User: The target is the copper chaperone PCu(A)C from a Gammaproteobacteria bacterium.

Target sequence: MKSRNLIITSFFLVLFSLNQASAGEHITIHNAWLREAPPAIKVMAGYLQIENTSDKALILISAESSEFERIEFHLSTTKDGIARMQQQDEIVIAPNTTFTFKPGSYHLMLFNNTVPMREGKSTSIKLNFDSGDTHEFDAIVKKSDSNNAHQHHNHH

Starting binder: EEEEINLAEVVAMIEEFFGVTINIEDVEFERLPDGSYILKVVIELPDPDGNTTYYKYNLTVKVTKNEKGRIVLEFKLELIEDDDQ

Model: All structures and effects described here come from prediction, with no binding measurements behind them.

User: Binder Glu74, on strand 4, lies against target Arg84 and forms a salt bridge with it. Which way does E74D shift affinity?

Model: Upward; predicted affinity rises. Asp74 keeps both the contact and the bridge, so the contacts don't explain the gain, though a shorter acid may hold its charge in place more easily. This candidate becomes the template.

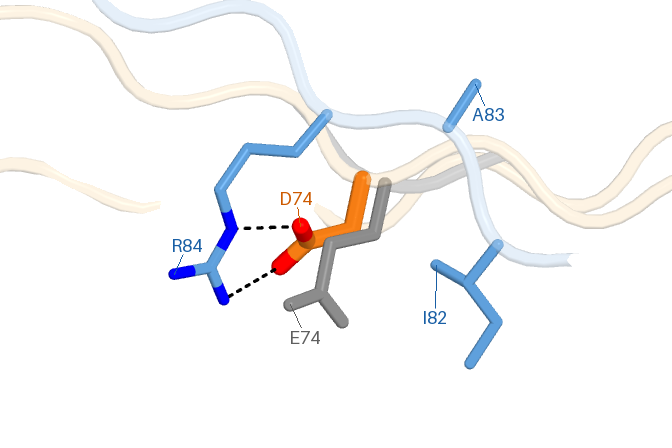
E74D is shown with target Ile82, Ala83 and Arg84, with the old side chain gray, the new one orange and the target's residues blue. These views use one predicted model apiece and draw its polar contacts as dashes; the discussion ignores those that don't recur across predictions.

User: Binder Leu73, on strand 4, touches target Met85 and shares a backbone hydrogen bond with it. I can only afford mutations that improve binding. Does L73F qualify?

Model: It doesn't; predicted binding falls sharply, and the binder finds no reliable placement. The ring may fit poorly where the strands pair. Leu73 stays.

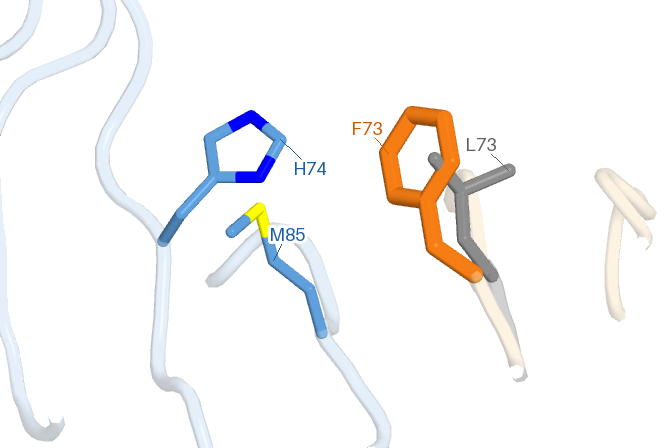
L73F is shown with target His74 and Met85.

User: Binder Phe17, on helix 1, rests against target Ala83 and Met85. What does F17Y do to binding?

Model: Improvement, as predicted. Tyr17 touches the same residues while the binder shifts position. The new seating may help, but no new contact accounts for the gain. The template takes Tyr17.

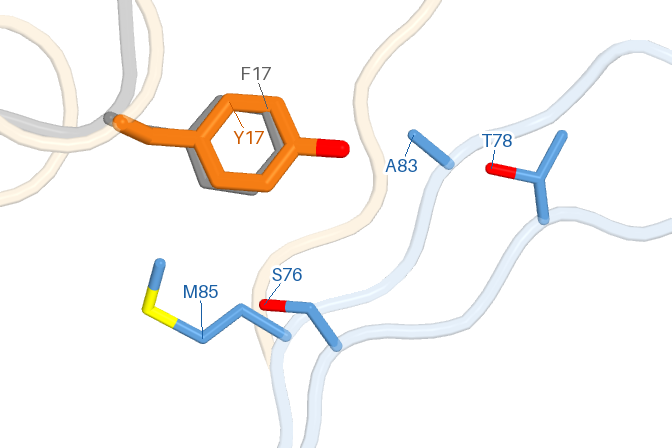
F17Y is shown with target Ser76, Thr78, Ala83 and Met85.

User: Binder Asp74 now touches target Ile82 and pairs with Arg84. Which direction does D74S take affinity?

Model: Steeply downward, in the prediction. Ser74 only grazes target Ile82, Ala83 and Arg84, the salt bridge is gone, and binder Val72 also loses Arg84. Both acids make that bridge, so negative charge appears to matter here. Asp74 stays.

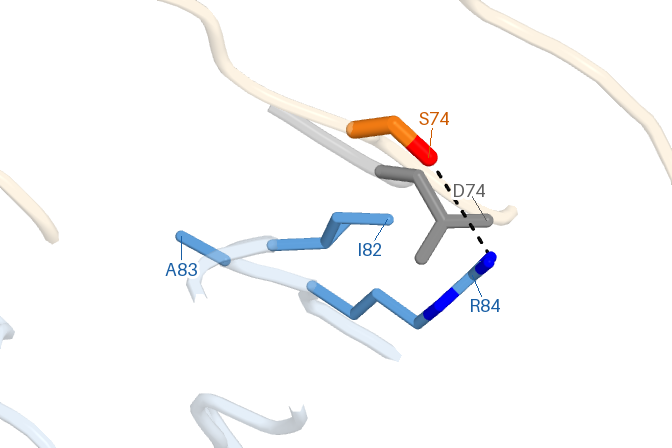
D74S is shown with target Ile82, Ala83 and Arg84.

User: Binder Phe75, on strand 4, has a backbone hydrogen bond to target Ala83 and touches both Ala83 and Met85. Does F75M earn a place in my budget?

Model: It does; predicted binding goes up. Met75 keeps the bond and contact with Ala83 but leaves Met85. A flexible hydrophobic chain may settle beside the small alanine better than a ring, although the contacts alone show no advantage. Met75 joins the template.

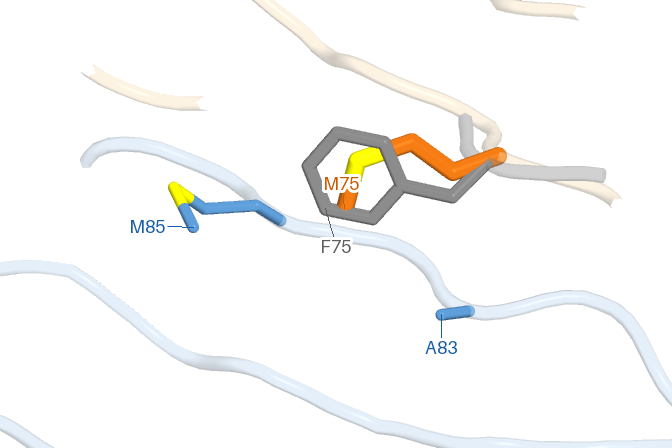
F75M is shown with target Ala83 and Met85.

User: Binder Lys68, in a loop, forms a salt bridge with target Asp89. What is the consequence of K68L?

Model: None; predicted binding is about the same. Leu68 only brushes Asp89, which suggests that this bridge between loops contributes little. The template keeps Lys68.

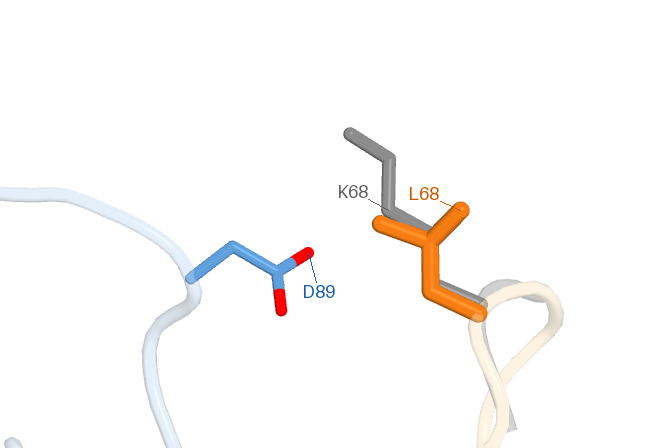
K68L is shown with target Asp89.

User: Binder Arg70, on strand 4, touches target Gln87 and Asp89 and forms a salt bridge with the latter. Where does R70L move affinity?

Model: Upward; affinity likely rises. Leu70 gives up the bridge but lies against target Gln87, Gln88 and Asp89. Binder Ile71 gains side-chain contact and another hydrogen bond with Gln87, and binder Met75 reaches target Met85. A closer fit along the strand seems to outweigh the lost charge pair. Leu70 is carried forward.

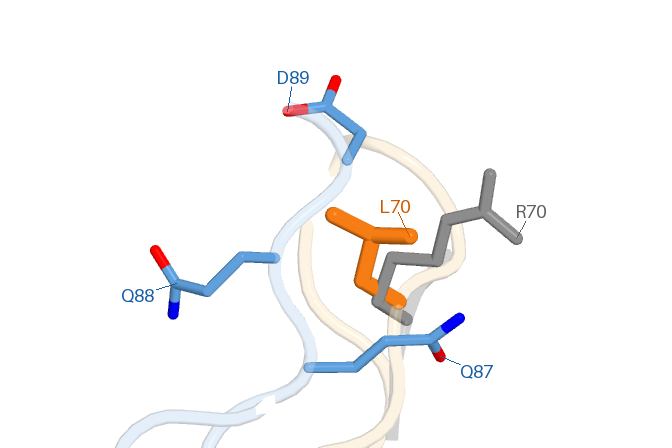
R70L is shown with target Gln87, Gln88 and Asp89.

User: Binder Ile71, on strand 4, leans on target Gln87 and hydrogen-bonds to it through the backbone. Does I71T qualify as an improvement?

Model: It doesn't; predicted binding drops heavily, with no dependable bound arrangement. Threonine is branched like isoleucine but smaller and polar, so the position probably needs more hydrophobic bulk. Ile71 stays.

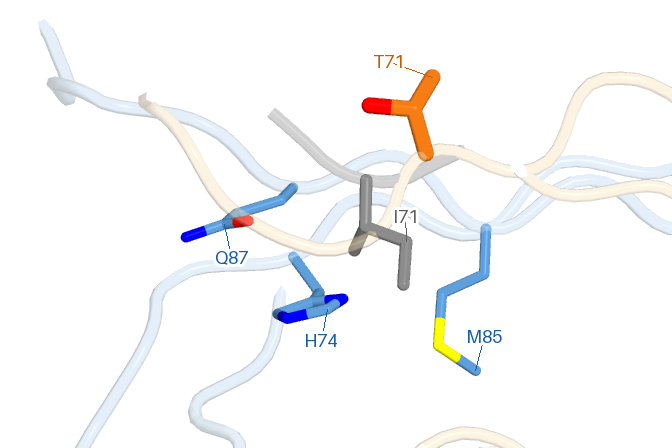
I71T, overlaid on the template's pose, is shown with target His74, Met85 and Gln87.

User: Binder Leu70 covers target Gln87, Gln88 and Asp89. How would you sum up L70S?

Model: Decline, according to the prediction. Ser70 touches and hydrogen-bonds to Gln87 but misses Gln88 and Asp89, and binder Ile71 loses its packing against Gln87. The new bond apparently cannot replace leucine's broader coverage. Leu70 stays.

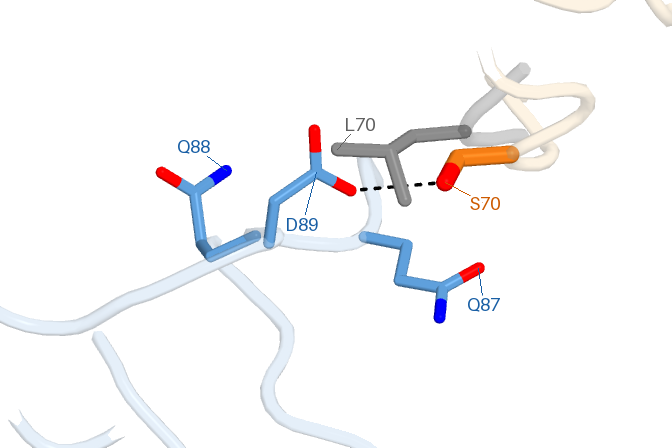
L70S is shown with target Gln87, Gln88 and Asp89.

User: Binder Ile71 still has its packing and hydrogen bonds with target Gln87. Which way does I71R send affinity?

Model: Far downward, as modelled, and the complex has no trustworthy arrangement. Arginine offers plenty of length, but its charge probably suits this spot poorly, in line with the result for polar threonine. The template is unchanged.

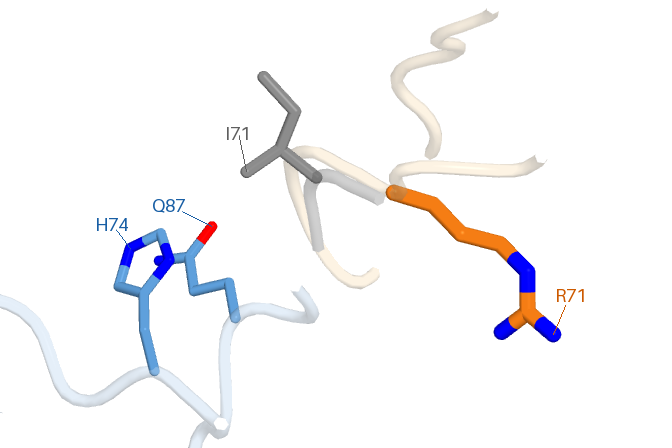
I71R, overlaid on the template's pose, is shown with target His74 and Gln87.

User: In the current template, binder Leu73 meets target Met85 just through a backbone hydrogen bond. Is L73W worth paying for?

Model: It isn't; predicted binding goes down a long way. Trp73 keeps the bond and adds contact with Met85, and binder Met13 reaches target Val43. However, binder Glu16 loses Val43 and its hydrogen bond to target Arg35, while binder Ile71 loses its packing against Gln87. The large ring seems to disturb both helix and strand. Leu73 stays.

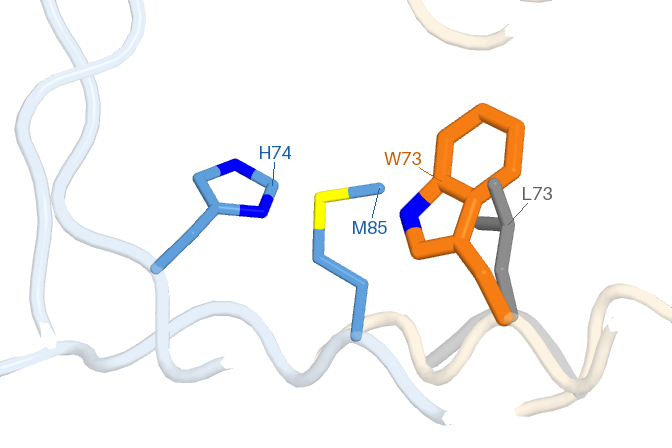
L73W is shown with target His74 and Met85.

User: Binder Glu15, on helix 1, touches target Ile41. What is the effect of E15Q?

Model: None to speak of, in the prediction. Gln15 has a similar shape and touches Ile41 too, so the charge seems dispensable. The template keeps Glu15.

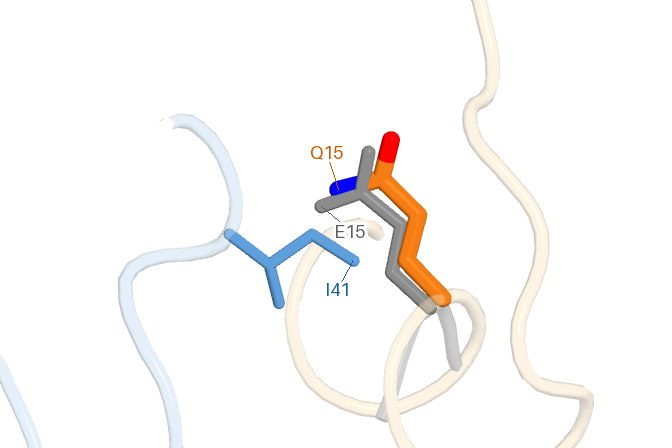
E15Q is shown with target Ile41.

User: Binder Tyr17 sits against target Ala83 and Met85. In which direction does Y17V shift affinity?

Model: Neither; affinity is likely about unchanged. The binder moves, and Val17 holds Met85 but not Ala83. Binder Leu73 gains contact with Met85, while binder Met75 loses it and binder Ile71 loses its packing against Gln87. The rearrangement may compensate, so a ring seems optional at 17. Tyr17 stays.

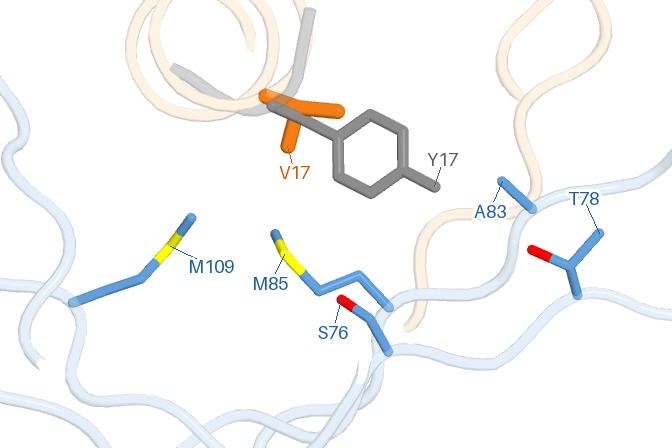
Y17V is shown with target Ser76, Thr78, Ala83, Met85 and Met109.

User: Binder Glu15 still contacts target Ile41. Does E15P make the cut?

Model: It doesn't; predicted binding goes down. Pro15 makes no lasting contact with the target. Binder Glu16 gains a hydrogen bond to target Tyr47 but leaves Val43 and Met44, and binder Ile71 loses its packing against Gln87. Unlike glutamine, proline lacks a backbone NH and probably distorts the helix. Glu15 stays.

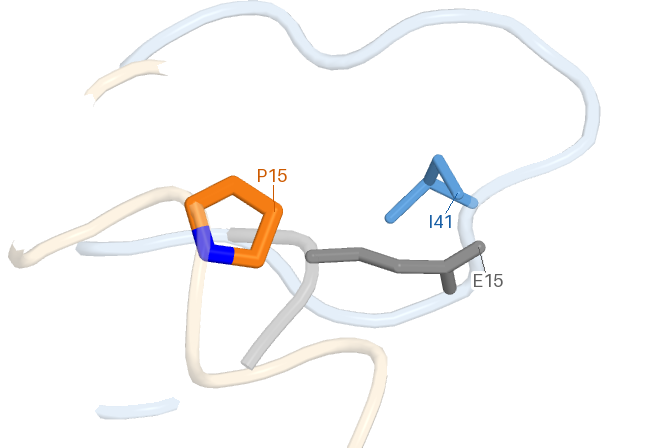
E15P is shown with target Ile41.

User: Binder Ile71 rests on target Gln87 and is hydrogen-bonded to it. What verdict describes the effect of I71M?

Model: None; computed binding is roughly level. Met71 keeps the hydrogen bonds but not the side-chain contact with Gln87. Set beside threonine and arginine, this suggests that a sizeable nonpolar residue matters more than that particular contact. The template keeps Ile71.

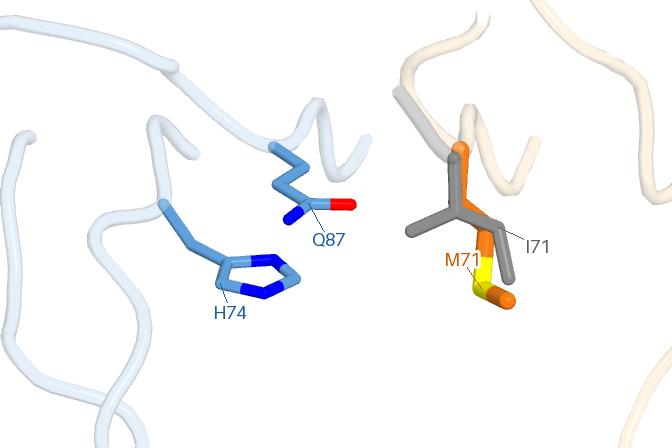
I71M is shown with target His74 and Gln87.

User: Binder Glu16, on helix 1, has a salt bridge and a hydrogen bond with target Arg35, and touches Val43, Met44 and Ala45. Which way does E16L move affinity?

Model: Neither way; predicted affinity holds about steady. Leu16 keeps Val43, Met44 and Ala45 but loses Arg35, and binder Met75 slips off target Met85. A better match to this nonpolar patch may offset the lost polar bonds. Glu16 stays.

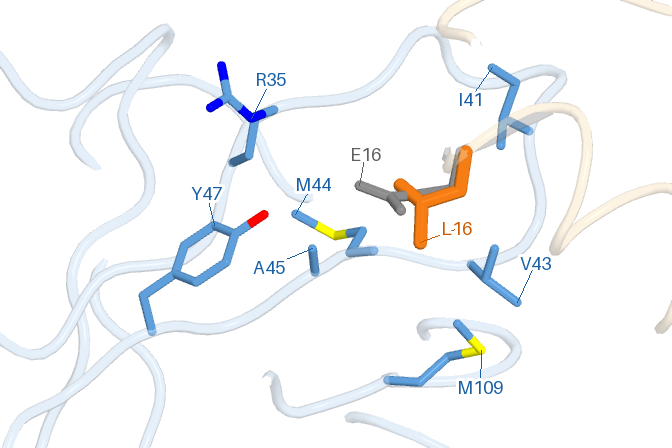
E16L is shown with target Arg35, Ile41, Val43, Met44, Ala45, Tyr47 and Met109.

User: Binder Leu73 has its backbone hydrogen bond to target Met85. Would L73V qualify for my budget?

Model: It wouldn't; predicted binding falls sharply, and no convincing complex emerges. With a smaller side chain faring badly alongside the larger ones, leucine's particular shape probably matters, perhaps by supporting the binder's own packing. Leu73 stays.

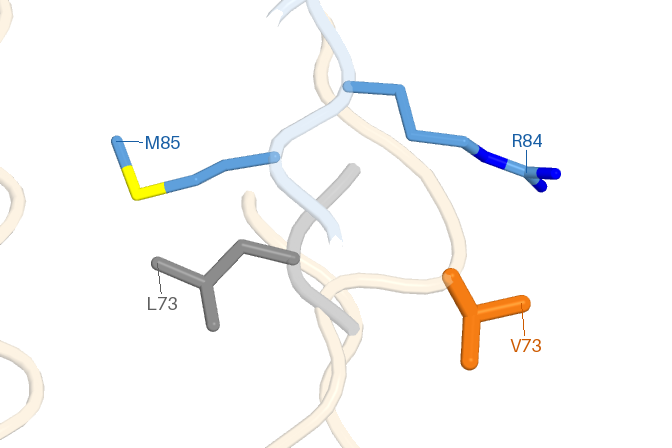
L73V, overlaid on the template's pose, is shown with target Arg84 and Met85.

User: Which design comes out best overall?

Model: The template carrying F17Y+R70L+E74D+F75M. It is predicted to bind far better than the starting binder, with a confidently modelled interface.

Its sequence is: EEEEINLAEVVAMIEEYFGVTINIEDVEFERLPDGSYILKVVIELPDPDGNTTYYKYNLTVKVTKNEKGLIVLDMKLELIEDDDQ

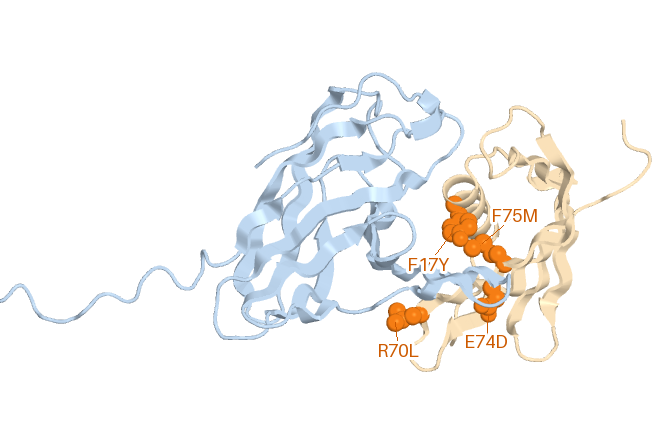
The whole final complex has the target in pale blue, the binder in pale orange, and the side chains that differ from the start as orange spheres.

User: What does this target want from a binder?

Model: The predictions favor a strand paired with the target's own, with binder positions 71, 73 and 75 making backbone bonds to target Gln87, Met85 and Ala83. Along that strand they favor leucine at 70, isoleucine or methionine at 71, leucine at 73 and methionine at 75. Position 74 does best with an acid facing target Arg84, preferably aspartate.

Helix 1 supplies the other part of the interface and appears more tolerant. Glutamate or glutamine serves at 15 beside target Ile41, glutamate or leucine at 16 over target Val43, Met44 and Ala45, and tyrosine or valine at 17 against target Met85. Binder Glu9, Ala12, Met13 and Val72 also touch the target, but no candidate tests them.

The predictions argue against aromatic rings or valine at 73, polar or charged residues at 71, serine at 70 or 74, and proline at 15. Salt bridges differ in value: the one to target Arg84 appears important, while those to target Asp89 and Arg35 can each be traded away without a clear predicted cost.